A nanobody against a PIN family toxin from Rhodocyclales

We begin with a nanobody of 121 residues, modelled with all three of its binding loops against a largely nonpolar patch of helices and loops. That patch belongs to our target, the PIN family toxin component of a toxin-antitoxin system from Rhodocyclales.

Here is the target: MERTELVTSDIAVTTAPPRLVLDTNVVMDLFHFAAPALAPLMAALESGAVICLANDQTLAELARVTGYRQFKLDPRGRQRVFDAYRACVTRVTATITPNMRPLPKCRDPDDQMFLELALAGHANMLISRDNLVLKLAQARNRPCPFAILPPEQAMQRLLEWHQA

And here is the starting binder: EVQLVESGGGLVQPGGSLTLSCAASGFTSSIFGDAWYRQAPGKKRELVAGITSKGRITYADSVKGRFTISRDNAKNSVYLQMNSLRAEDTAVYYCAAYTIGSSGRGFYVYWGQGTLVTVSS

A model of the two together, with the target as the first chain:
Amino acid sequence: MERTELVTSDIAVTTAPPRLVLDTNVVMDLFHFAAPALAPLMAALESGAVICLANDQTLAELARVTGYRQFKLDPRGRQRVFDAYRACVTRVTATITPNMRPLPKCRDPDDQMFLELALAGHANMLISRDNLVLKLAQARNRPCPFAILPPEQAMQRLLEWHQA
Amino acid sequence: EVQLVESGGGLVQPGGSLTLSCAASGFTSSIFGDAWYRQAPGKKRELVAGITSKGRITYADSVKGRFTISRDNAKNSVYLQMNSLRAEDTAVYYCAAYTIGSSGRGFYVYWGQGTLVTVSS
């Protein structure tokens, strides 16, 4: 497909924007560390070009994590990170139901909420650096209906999202 | 027709400077971010520098302090000032622009054709 076809209104109207769930470690990479490899993802979040999903549980975890001593954030810094992220997200109120596909179990129960959010919010991908979460992408018994990718691979997929 | 046209590449001695330019035309919606990438032979394309429409700037660690990205909104152009060039900076440099589709939805990436930078004695 030529690049001019990607600009046509028919392609733009029929192509849904990417729906993402970010593990808290990726939120910190973007909003606290400003990782250079993720610059296009950060730009997409700020512009609203992607739909970044969050709920009360994932926002509460970010609020806690910004307080961890390893990040050396004072109260203003914590508020800056949280508010910048919150300004980029779409809140999901739906919860998983018995009719939905069963999800694999995370070894860390604190990570299960991201899979549940991704399912309930119809995410295309869950982005995480946690190797135990990433291994769930290979679950044969209970496959997720969304990709689970590290940020670099997710970014590559996003850069190709609307290419023909 | 949407186009990104890079210019300013060439041969330069180590320690020298170059300015790359990228002129955007034909976009029907606002560009929300611009970036320079590079690809050396046998290597994957890597981000060099990025700038968003809100002014957030990011650099690869290998170029921090030597390269500066900037944007001229009136000319719809993005620039990469490259100082203190090293042999390892030799690559084809690509401009990228990120847009939202005309309906306010979607993430679109456009690439230029690339401009060669060679740093050699």

Numbering runs sequentially along each chain, without an antibody scheme. Every structure and every effect on binding is a computational judgment of a predicted interface, and none is measured.

In CDR1, binder Phe32 rests on target Ala43, Ala44, Ser47 and Ala49. In CDR2, Arg56 lies against target Met42 and forms a salt bridge with Glu46. From CDR3, Tyr98 meets target Pro40 and Leu159, while Phe107 covers target Ala44, Ala49, Val50 and Leu158. Each variant is built on the current lead, the best design so far, and compared with it.

With p.Gly104Thr introduced, the binder's predicted affinity rises sharply. This CDR3 glycine has no lasting partner, whereas threonine reaches target Thr15, and binder Phe107 picks up target Leu159. The added surface may help, as may a less flexible loop. We keep the mutation.

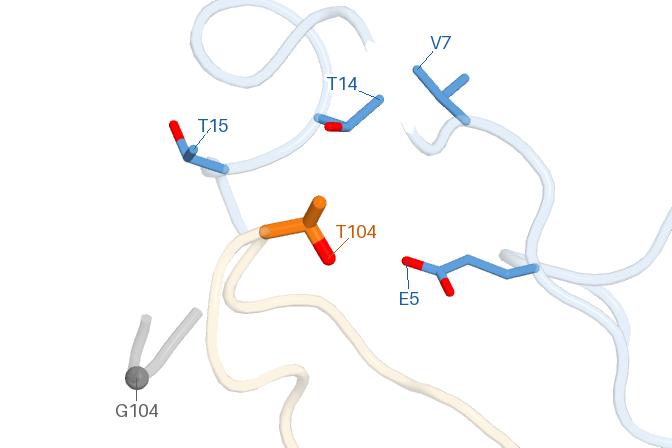
Here is p.Gly104Thr near target Thr14 and Thr15, with the old residue in gray laid onto the new pose, the new side chain in orange and target residues in blue. Each close-up shows one of several predicted models, with close polar atoms joined by dashes; the text follows the consensus of the predictions, so the two can differ.

The p.Gly33Leu variant's modelled grip is far tighter than before. Glycine in this CDR1 position holds nothing, but leucine settles onto target Pro40 and Ala43, plausibly covering an exposed nonpolar stretch of helix. The binder shifts, trading some contacts for others, including framework Leu47 on target Pro36. This becomes the current lead.

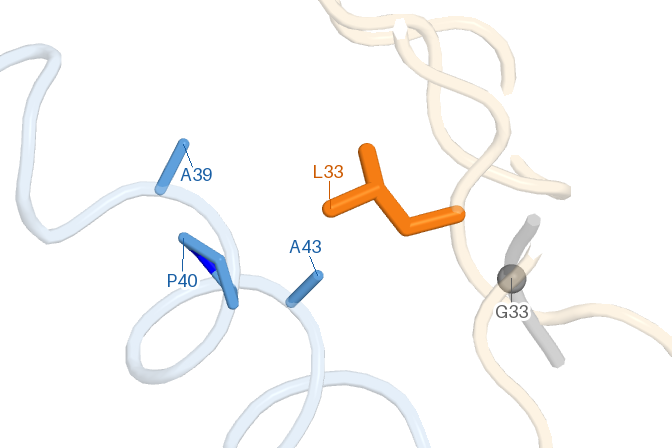
We see p.Gly33Leu with target Ala39, Pro40 and Ala43.

Introduced into this binder, p.Gly106Ile + p.Tyr110Glu is a predicted setback. Isoleucine reaches target Thr15, Pro18 and His162, but the glycine's backbone hydrogen bond to target Leu158 disappears as the pose moves. Glutamate also gives up the tyrosine's contact with His162. The new packing apparently fails to repay these losses, though we cannot blame either mutation alone. The current lead stays.

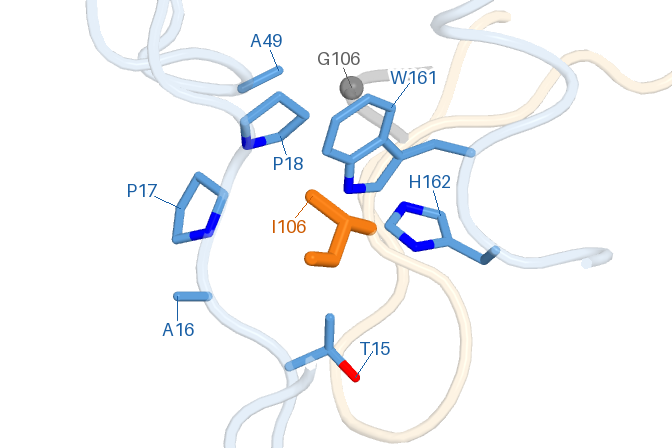
This overlay shows p.Gly106Ile with target Thr15, Pro18, Trp161 and His162.

With p.Tyr98Ser on the binder, computed affinity falls far below that of the current lead. The tyrosine lies on target Pro40, while serine finds no stable contact and the nanobody adopts a different pose. Aromatic rings pack well against proline, so this one probably helps seat the binder. We retain tyrosine.

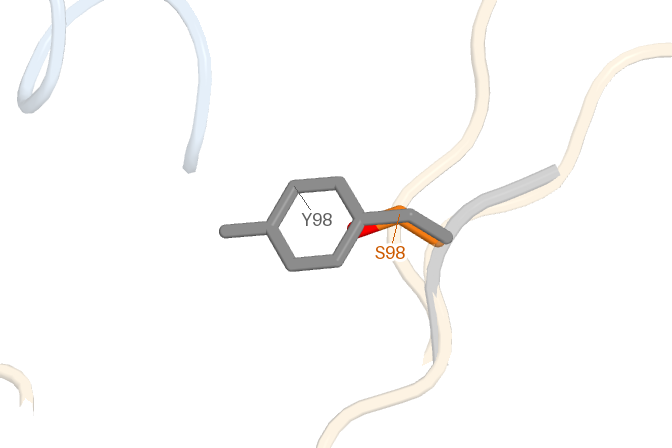
This overlay shows p.Tyr98Ser, with no target residue near enough to draw.

In this binder, p.Ile100Ala + p.Tyr110Ser leaves predicted binding about the same. Alanine only grazes target Ala49, where isoleucine sat against it, and serine loses the tyrosine's contact with target His162. The pose moves and sheds other contacts too, so neither larger side chain seems essential. The pair is not carried forward.

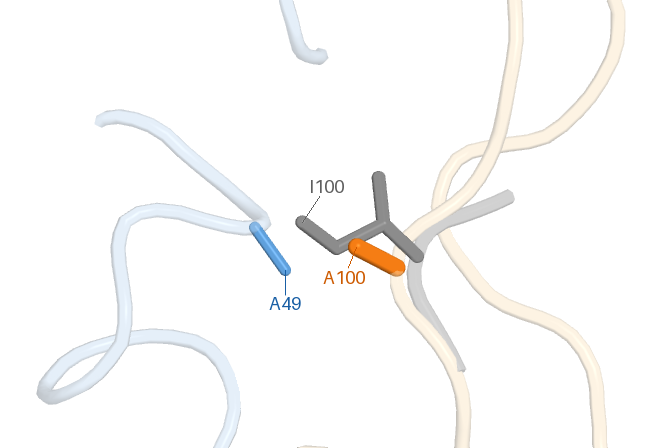
We see p.Ile100Ala beside target Ala49.

The pair p.Gly106Met + p.Tyr110His appears strongly detrimental to modelled binding. Methionine touches target His162, which binder position 110 lets go, and the backbone bond to target Leu158 is again missing from a shifted pose. Since losing Tyr110 is tolerated in the previous variant, suspicion falls on replacing the glycine, although that change is not isolated. We keep neither.

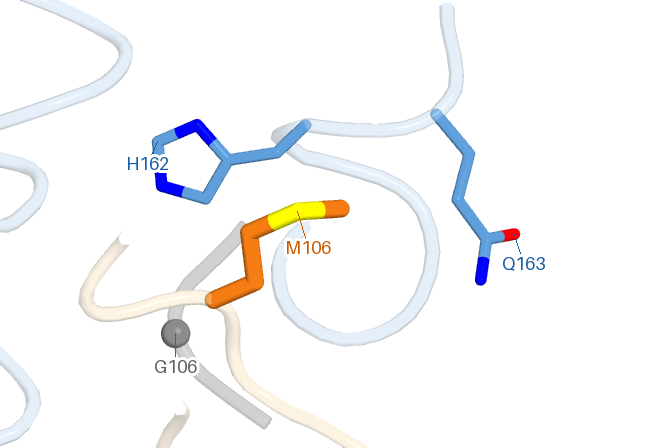
This overlay shows p.Gly106Met with target His162 and Gln163.

With p.Thr52Val + p.Phe107Tyr introduced, expected affinity drops steeply. Binder position 52 skims target Ala43 and Glu46 either way. At 107, tyrosine keeps target Ala44, Leu158 and Leu159 but loses Pro40 and Leu41, and backbone hydrogen bonds with Leu158 and Glu160 give way to bonds with Met155 and His162. A hydroxyl may be awkward in this greasy site, but the valine could share the blame. Both are dropped.

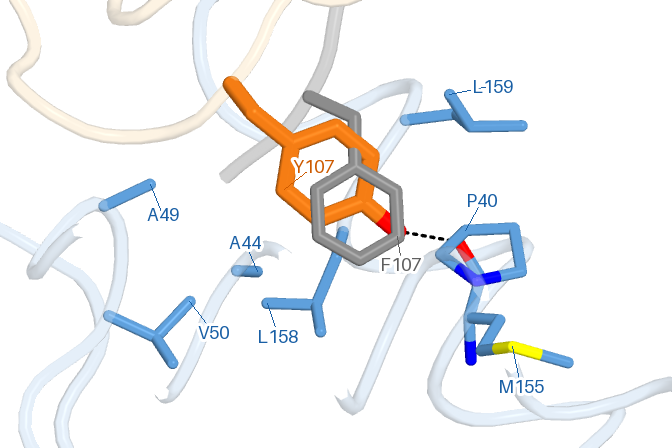
We see p.Phe107Tyr among target Pro40, Ala44, Met155, Leu158 and Leu159.

The p.Phe32Leu + p.Val109Met variant's predicted grip is tighter than before. Yet leucine only brushes the target patch around Ala44 that phenylalanine covered. Methionine sits lightly by target Pro40 and Leu159, giving up valine's packing on Leu159 and Trp161 and its backbone bonds to Glu160 and His162. These local contacts do not explain the gain. The accompanying shift might, since binder Thr52 now rests on target Ala43 and hydrogen bonds to Glu46, while binder Leu33 moves from target Ala43 to Ala39. Both mutations enter the current lead.

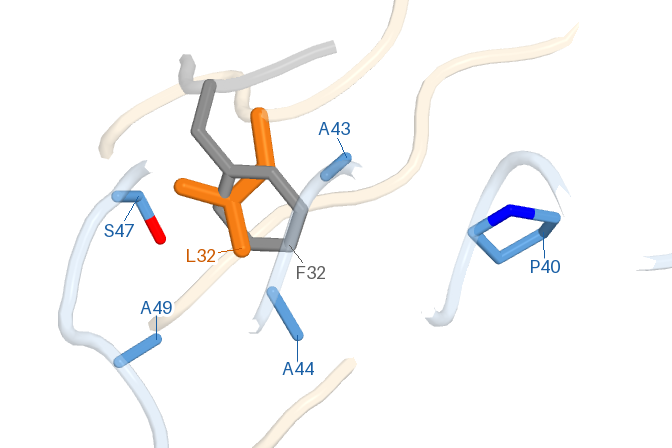
Here is p.Phe32Leu with target Ala43, Ala44, Ser47 and Ala49.

Introduced into this new lead, p.Leu33Ile is a major setback for predicted binding. Leucine lies on target Ala39 and Pro40, but with isoleucine the binder cannot be placed reliably, so we have no new contacts to trust. Branching next to the backbone may fit poorly here. Leucine stays.

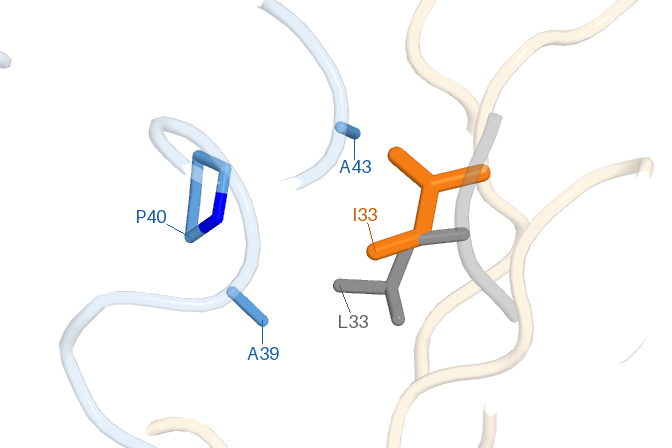
We see p.Leu33Ile with target Ala39, Pro40 and Ala43.

With p.Leu33Met on the binder, computed affinity decreases relative to the current lead. Methionine touches the same target Ala39 and Pro40, so the contacts offer no explanation. Perhaps its more flexible chain fits less snugly. Again we retain leucine.

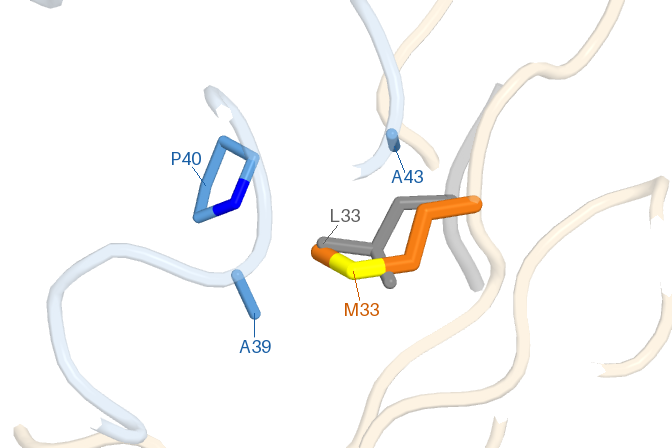
Here is p.Leu33Met with target Ala39, Pro40 and Ala43.

In this binder, p.Tyr98Phe + p.Arg105Tyr does not appreciably alter modelled binding. Phenylalanine preserves the contacts with target Pro40 and Leu159. Where arginine skirts target Thr15, Pro17 and His162, the new tyrosine lies against Pro17, Pro18 and Trp161 and hydrogen bonds to the Ala49 backbone. The extra contact brings no evident gain, and the current lead stands.

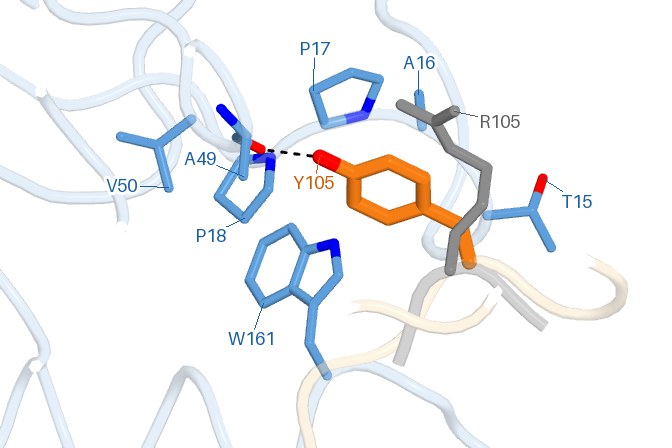
We see p.Arg105Tyr with target Pro17, Pro18, Ala49 and Trp161.

The pair p.Ile100Val + p.Gly106Arg appears inconsequential for predicted binding. Valine still meets target Ala49, and arginine lies along target His162, bonding to its backbone. In this lead, binder Gly106 already lacks its bond to target Leu158 and merely brushes Trp161 and His162, which may be why replacing it is now tolerated. Neither mutation is adopted.

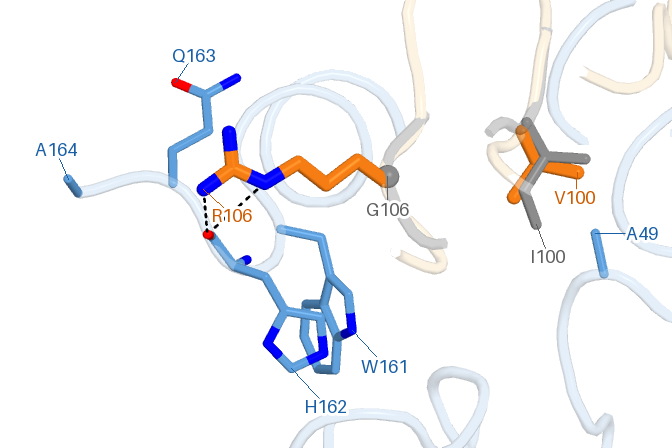
Here are p.Ile100Val + p.Gly106Arg with target Ala49, Trp161 and His162.

With p.Arg105Tyr introduced alone, expected affinity holds steady. Tyrosine turns the arginine's glancing contacts into packing along target Thr15, Ala16 and Pro17. Its partners differ from those in the paired variant, suggesting that the ring has no single preferred seat. We retain arginine.

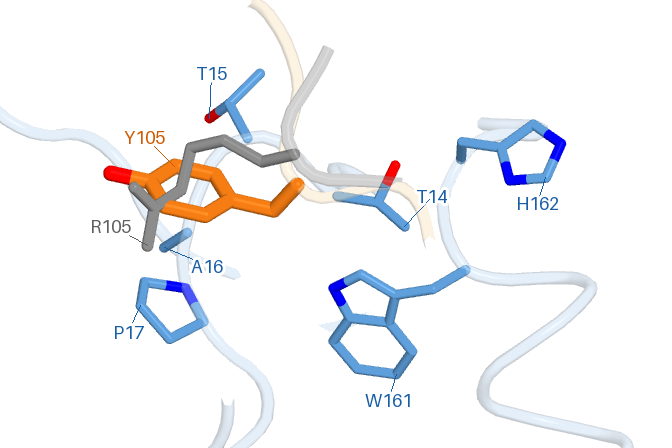
We see p.Arg105Tyr with target Thr15, Ala16 and Pro17.

The p.Ser103Arg variant's modelled grip is about as tight as before. Neither residue engages the target consistently, so the added charge presumably finds no partner. The current lead is unchanged.

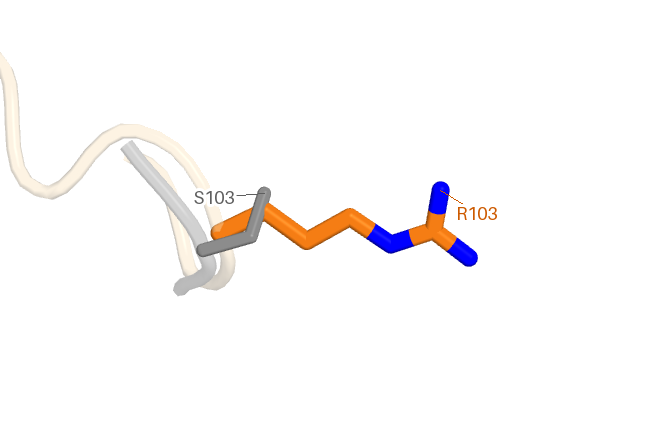
Here is p.Ser103Arg, with no target residue close enough to show.

Introduced into this binder, p.Ser29Asp is a neutral change for predicted binding. This CDR1 position makes no lasting contact before or after, which probably accounts for its tolerance. Serine stays.

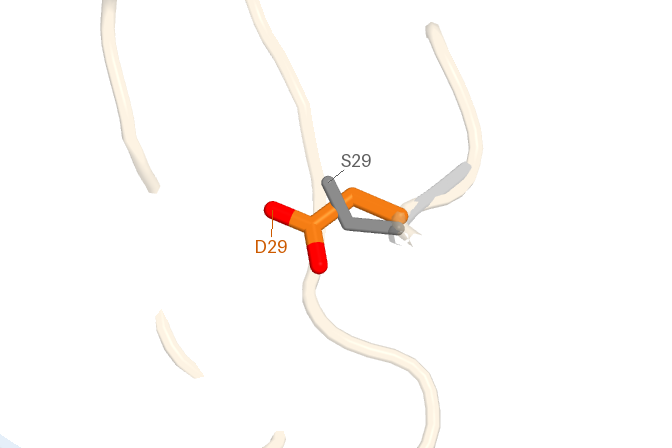
We see p.Ser29Asp, with no target residue within drawing range.

With p.Tyr98Phe alone on the binder, computed affinity roughly matches the current lead. Both rings rest on target Pro40 and Leu159. Taken with the earlier serine variant, this suggests that the ring matters and the hydroxyl is dispensable. The mutation is not kept.

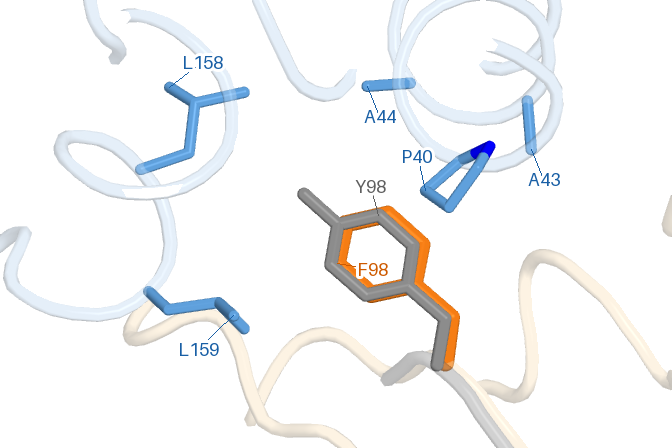
Here is p.Tyr98Phe with target Pro40, Ala43, Ala44, Leu158 and Leu159.

Our best design therefore carries p.Phe32Leu + p.Gly33Leu + p.Gly104Thr + p.Val109Met. It is predicted to bind far better than the start, through a confidently modelled interface.

Here is its sequence: EVQLVESGGGLVQPGGSLTLSCAASGFTSSILLDAWYRQAPGKKRELVAGITSKGRITYADSVKGRFTISRDNAKNSVYLQMNSLRAEDTAVYYCAAYTIGSSTRGFYMYWGQGTLVTVSS

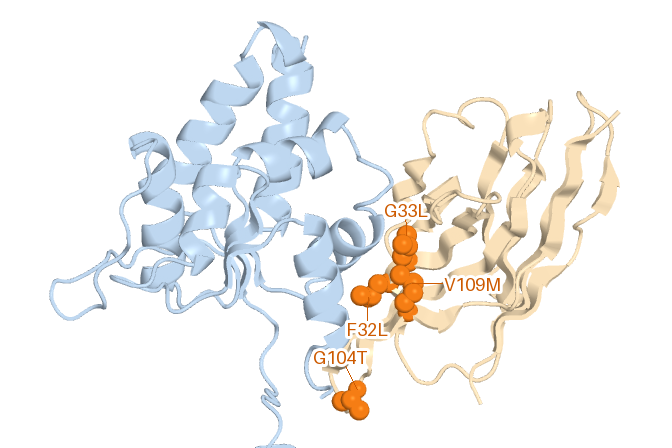
The whole final complex shows the target in pale blue and the binder in pale orange, with side chains that differ from the start as orange spheres.

So what does this target want? The predictions favor well-fitted nonpolar side chains over its Ala39, Pro40, Ala49, Leu158 and Leu159. On the binder, that means leucine at 33, an aromatic ring at 98 and probably phenylalanine at 107. Threonine at 104 is favored over glycine, and Leu32 and Met109 help as a pair. Binder Thr52 and Arg56 supply polar partners for target Glu46.

The predictions argue against isoleucine or methionine at binder position 33 and against shrinking 98 to serine. Less certainly, they discourage tyrosine at 107 together with valine at 52, and replacing Gly106 while its backbone bonds to the target. Extra packing at 105, or new charges at 29 and 103, offer no predicted advantage.